# Side chains at the interface of a minibinder and a lipoyl-binding domain

The target is a lipoyl-binding domain-containing protein from Pseudomonadota: MGRLVEVRMPKFPECWDTCGNCRTEDVFVQSVLVRAGERISFDETLIVLETGKVALDIPSPQMGTIVEVKVEEGDLIDEGQLIALVEVA

The starting design is a 90-residue minibinder: GPAFYEVVLRIADPDGAKLAIRFPYAFTRRQADEIRREFRRRVRNPRIRLEIRAAPSSLRPPSELGVTFRDALNEVLDYVAALNEKLAAQ

The binder's second strand pairs with a target strand, forming backbone hydrogen bonds from binder A20 and R22 to target D57 and A55, respectively. Nearby, the target offers the acidic D43 and a hydrophobic surface that includes P10, F12, W16, V54 and L56. The binder's second helix covers part of that surface.

All structures and binding effects described here are computed predictions, not measurements. Each variant is made from and compared with the reference, the best design so far, which is initially the starting design.

## The paired strand and its neighbours

Q: What is the likely effect of L19Q with R22G?

A: Likely a large loss in binding. In the reference, binder L19 nestles against target P10, W16 and L56, while binder R22 lies over target A55 and forms a salt bridge with D57. The variant has no reliable placement on the target. A polar amide in a greasy spot and a flexible glycine in a strand could each be responsible.

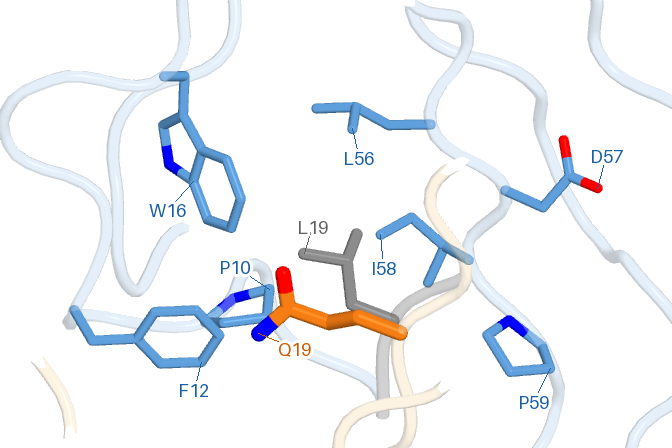
L19Q, overlaid on the reference pose, with the old side chain in gray, the new one in orange and target residues, including P10, W16 and L56, in blue. Only one of the repeated predictions is pictured each time, with dashes for its possible hydrogen bonds; a bond that most other predictions lack is treated as absent in the text.

Q: Is a variant with R22I and K86L predicted to bind more weakly than the reference, or more strongly?

A: Much more weakly, most likely. Neither new side chain can keep the old salt bridges, from binder R22 to target D57 and from binder K86 to target E14. No dependable bound structure emerges, and this pair alone cannot show which change matters more.

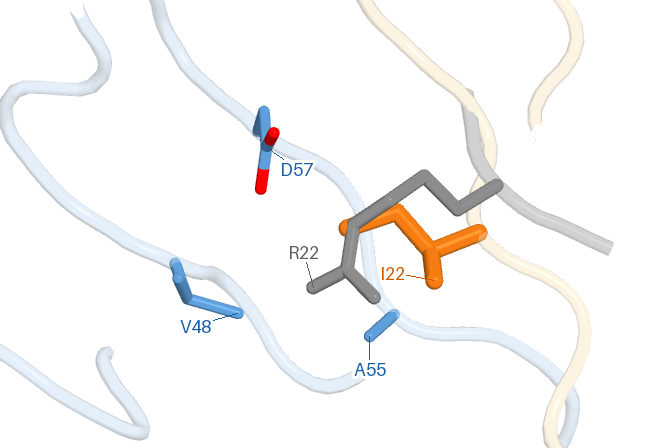
R22I beside target V48, A55 and D57.

Q: Is the interaction likely to be reinforced by R22A with Y79A?

A: No, it is likely to be badly undermined. Binder Y79 ordinarily rests on target W16 and V54 and hydrogen-bonds to the W16 backbone. The two alanines remove both that ring and the charge facing target D57, which may be why the variant finds no convincing pose.

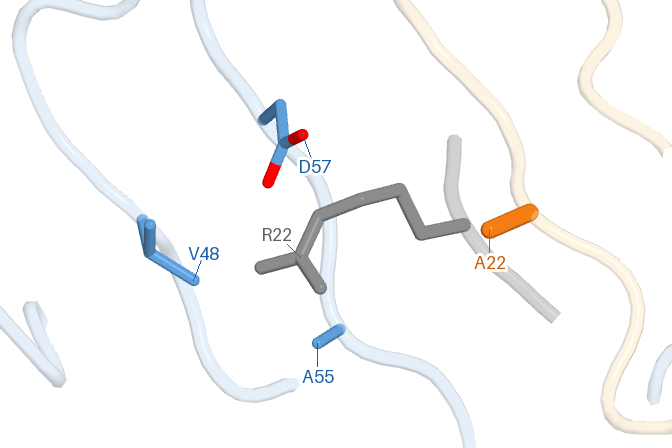
R22A with target V48, A55 and D57.

Q: Where does the variant with K18R and K86L land relative to the reference?

A: Above it in predicted binding, so it becomes the reference. Binder R18 keeps lysine's salt bridge to target D43 and its contact with P59, and here lies against target F42 instead of P61. Binder L86 trades target F12 and E14 for K11. Elsewhere, binder R10 gains a salt bridge to target D43, while binder I11 and D13 lose contact with target F12, and binder A17 with target P10.

Arginine's flat, charged tip plausibly suits an acid next to an aromatic ring, but neither change can be credited alone. Since K86L is tolerated here, R22I looks the likelier cause of their earlier joint loss.

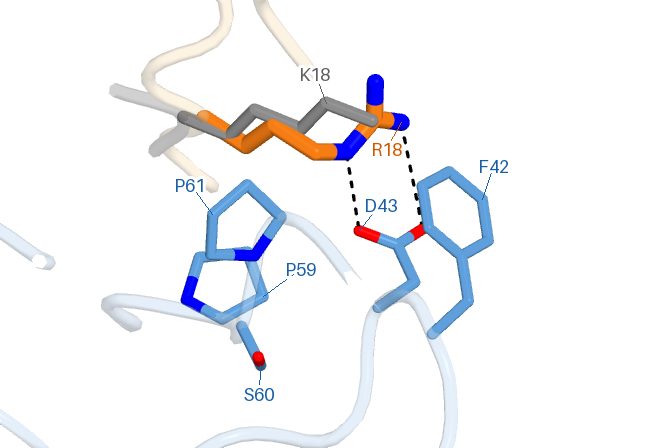
K18R near target F42, D43, P59 and P61.

## The second helix at the rim

Q: Is E75M expected to make the binder stick better to the target?

A: Yes, predicted binding improves, and M75 joins R18 and L86 in the reference. Binder E75 only grazes target K53, despite their opposite charges, whereas methionine settles against it. Lysine has a long hydrocarbon stem, and a flexible nonpolar partner may make better use of that surface.

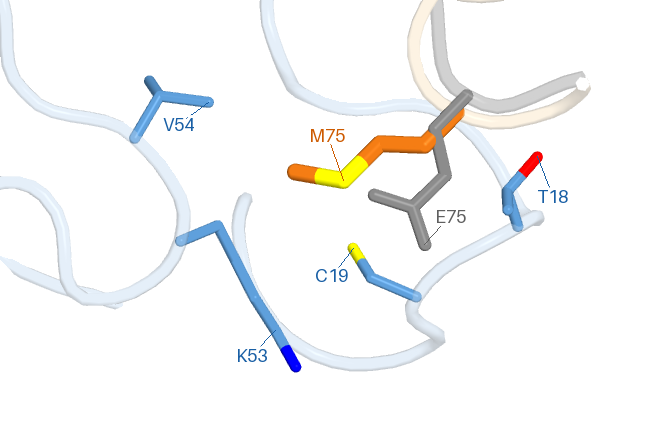
E75M alongside target T18, K53 and V54.

Q: What is the likely effect of N74D?

A: Likely no real change, and the reference keeps N74. This binder asparagine only brushes target T18, and aspartate makes no lasting contact, so the new charge appears to have nothing to act on.

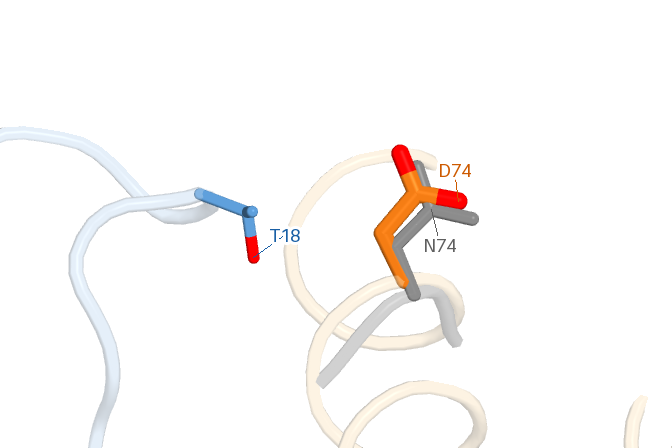
N74D and target T18.

## Along the strand, its loop and the helix face

Q: Would R18I with A82F weaken predicted binding or strengthen it?

A: Weaken it, most likely. Binder I18 still meets target F42 and P59 but loses P61 and the salt bridge to D43. Binder F82 adds target F12 and C15 to alanine's contacts with P13 and W16. Other contacts shift too: binder D78 and Y79 reach target N21 and C22, binder I21 and Y79 leave target F12, and binder L83 leaves target P13. Either the missing charge or rearrangement around the larger ring could outweigh the added packing.

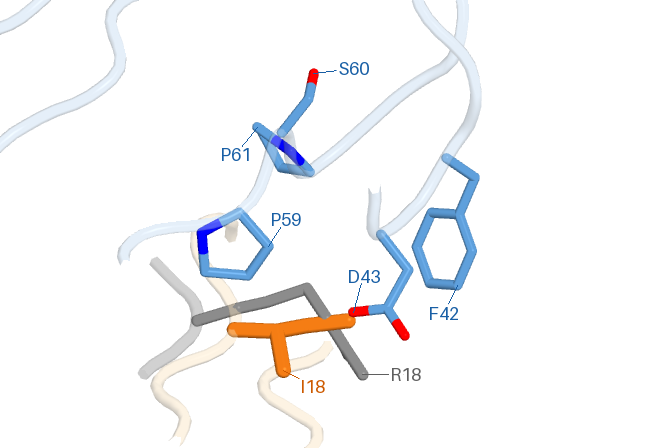
R18I facing target F42, D43, P59 and P61.

Q: Is R22W likely to reinforce the interaction?

A: No, it is expected to undermine it severely, leaving no trustworthy bound pose. This single change isolates binder position 22. Tryptophan is large and could in principle keep the backbone hydrogen bond to target A55, but it cannot form a salt bridge with target D57. Every replacement so far lacks that positive charge, which suggests that bulk is no substitute for it.

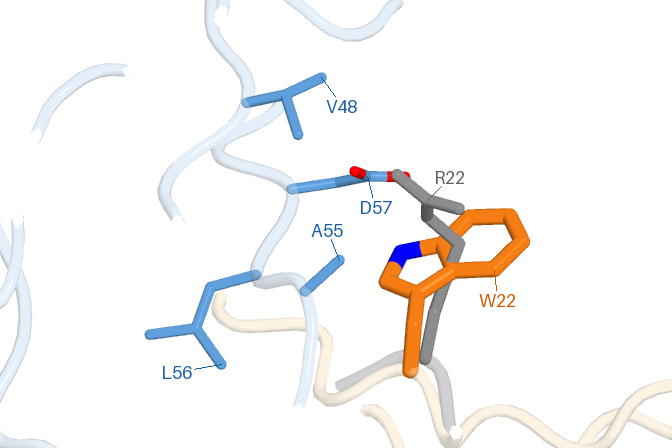
R22W, superimposed on the reference pose, with target V48, A55, L56 and D57.

Q: Where does the variant with P24W and M75Q land?

A: Far below the reference in predicted binding. Binder P24 hardly reaches target K53 and V54, while tryptophan hydrogen-bonds to the K53 backbone and lies against target V54 and A55. Binder Q75, however, only skims target K53, where methionine sits snugly. Binder I21 and Y79 also lose target F12, and binder A82 loses target P13. The new loop contacts seem not to repay the lost packing, though the two changes cannot be separated.

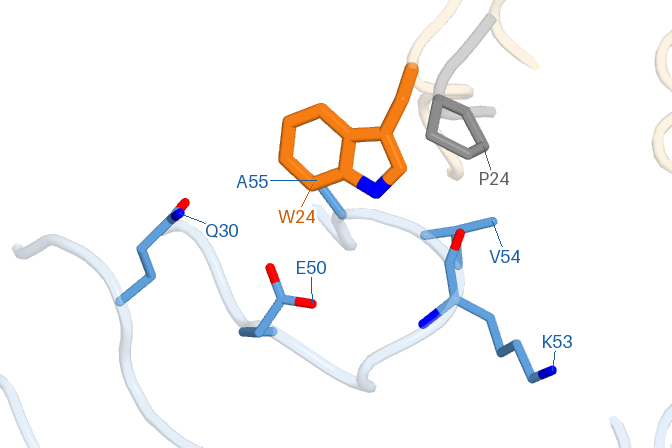
P24W near target K53, V54 and A55.

Q: Is R18V expected to help the binder hold on to the target?

A: No, modelled binding gets worse. In the reference, binder R18 spans target F42, P59 and P61 and pairs with D43. Valine makes only glancing contact with target P10, I58 and P59. Although it generally suits strands, it apparently lacks the reach and charge that this site rewards.

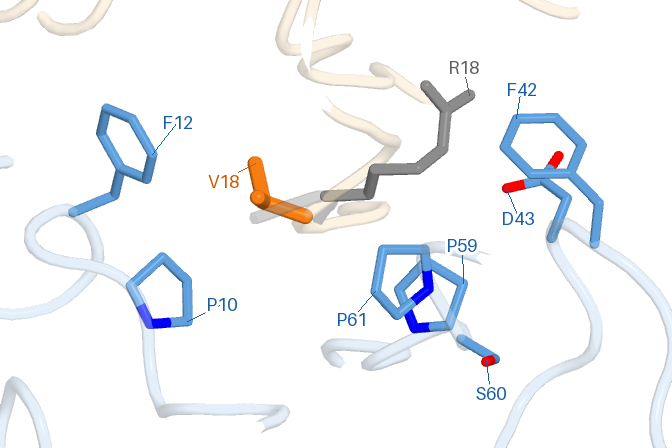
R18V with target P10, F42, D43 and P59.

## The flank of the second helix

Q: What effect is A81D likely to have?

A: Likely no real change. Neither alanine nor aspartate at binder position 81 stays in contact with the target, so the added charge probably lies clear of the interface. The reference keeps alanine.

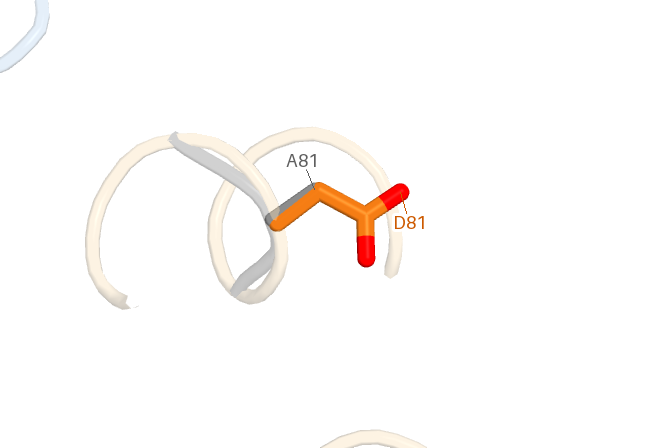
A81D, with no target residue close enough to be drawn.

Q: Is the N74M variant expected to bind more weakly or more strongly?

A: Probably neither; it is roughly equal and is not carried forward. The faint contact between binder N74 and target T18 gives way to no steady contact at all. Methionine appears to help at neighbouring position 75 because it has a surface to lie against there.

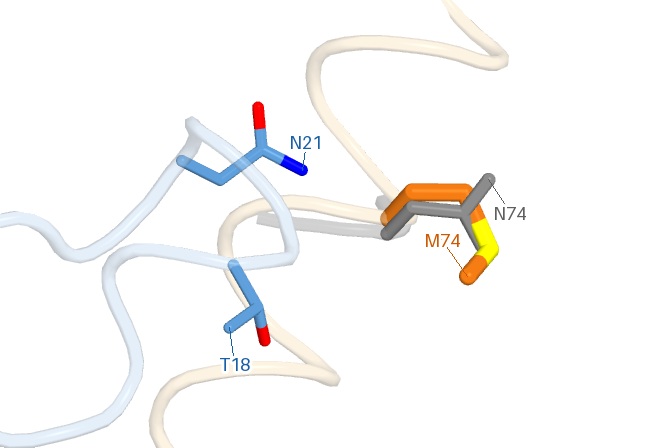
N74M with target T18 and N21.

## The strand's ends and the adjoining loop

Q: Is the interaction likely to be reinforced by R22I with P24W?

A: No, it is likely to be greatly undermined, and the variant cannot be placed with confidence. Isoleucine removes the salt bridge from binder R22 to target D57. Whether tryptophan improves on binder P24's marginal contact with target K53 and V54 is unknown here, but it brings no rescue.

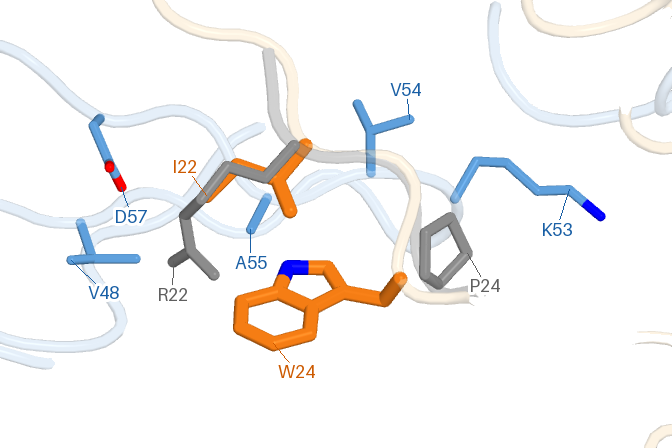
R22I and P24W, laid over the reference pose, with target K53, V54, A55 and D57.

Q: Where does R18Y with R22A stand against the reference?

A: Far below it in expected binding, with no credible bound arrangement. The changes remove the binder arginines' salt bridges to target D43 and D57 together. Every other variant lacking R22 also fares very poorly, so this says little about tyrosine at position 18.

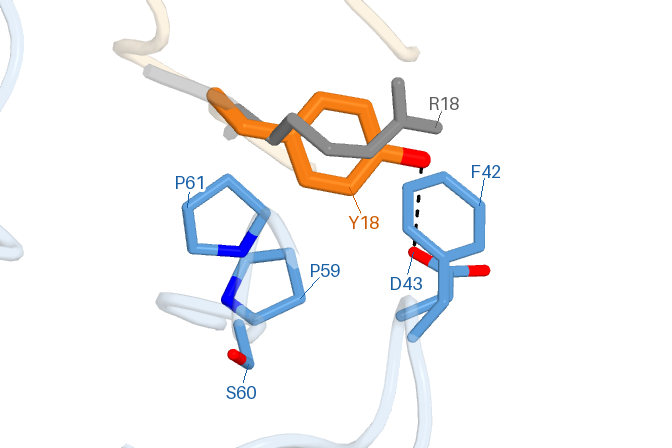
R18Y beside target F42, D43, P59 and P61.

## The two helices

Q: Is E34R with Y79H expected to make the binder stick better?

A: No, binding is predicted to worsen. Binder position 34, in the first helix, has no persistent target contact with either side chain. Binder Y79 sits against target F12 and V54, whereas histidine scarcely reaches V54, and binder I21 also loses target F12. The smaller, more polar ring is the likelier cause, although Y79H is not tested alone.

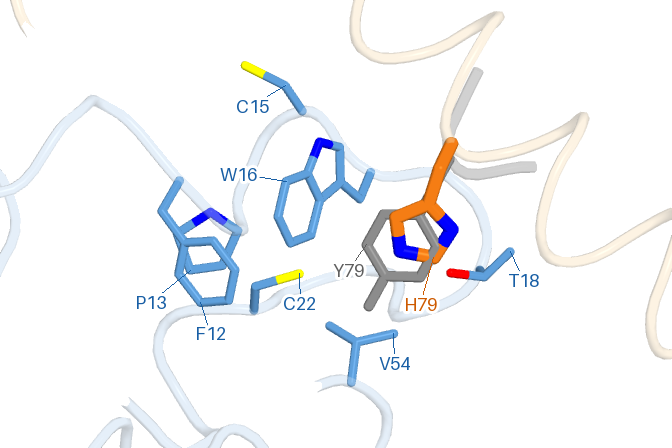
Y79H among target F12, W16 and V54.

Q: What is the likely effect of N74Y?

A: Likely no real change, so the reference stands. Binder N74 is at the limit of contact with target T18, and tyrosine finds no stable partner. Acidic, aliphatic and aromatic replacements all fare alike, suggesting that this position contributes little.

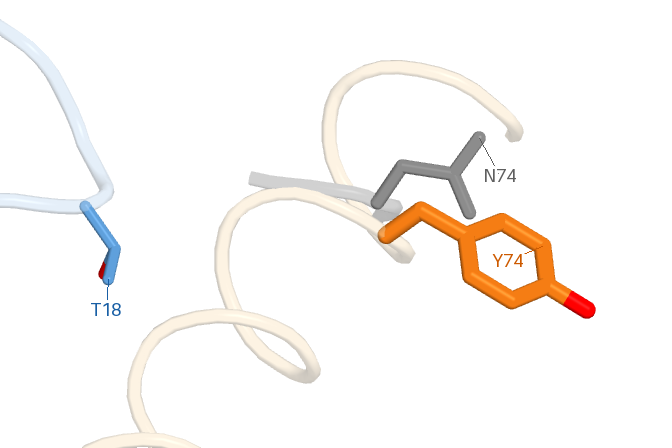
N74Y shown with target T18.

## The whole interface

The best design overall carries K18R, E75M and K86L, and is predicted to bind far better than the start: GPAFYEVVLRIADPDGARLAIRFPYAFTRRQADEIRREFRRRVRNPRIRLEIRAAPSSLRPPSELGVTFRDALNMVLDYVAALNELLAAQ

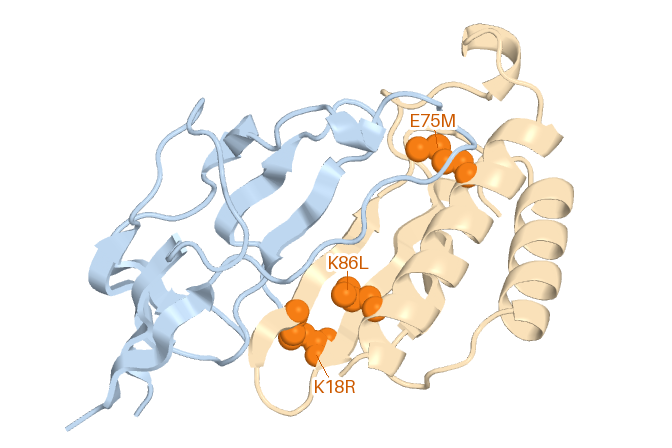
The final complex, with the target in pale blue, the binder in pale orange and the side chains that differ from the start as orange spheres.

The predictions favor a binder strand that pairs with the backbone of target A55 and D57 and carries a long, positive side chain near each end. Arginine at binder position 22, facing target D57, has the strongest support, followed by arginine at 18, facing target D43 and F42. Between them, binder L19 and I21 cover the target's hydrophobic P10, F12, V54 and L56, though neither is tested alone.

On the binder's second helix, the predictions favor flexible, nonpolar methionine at 75 against target K53 and, less certainly, a large aromatic ring at 79 against target F12 and V54. Small A82 and nonpolar L86 complete that binder face, with their separate contributions unresolved, while binder positions 74 and 81 tolerate the changes tried without benefit. The predictions argue against replacing R18 or R22, putting more polar side chains at the packing positions, or adding bulky rings at the expense of existing contacts.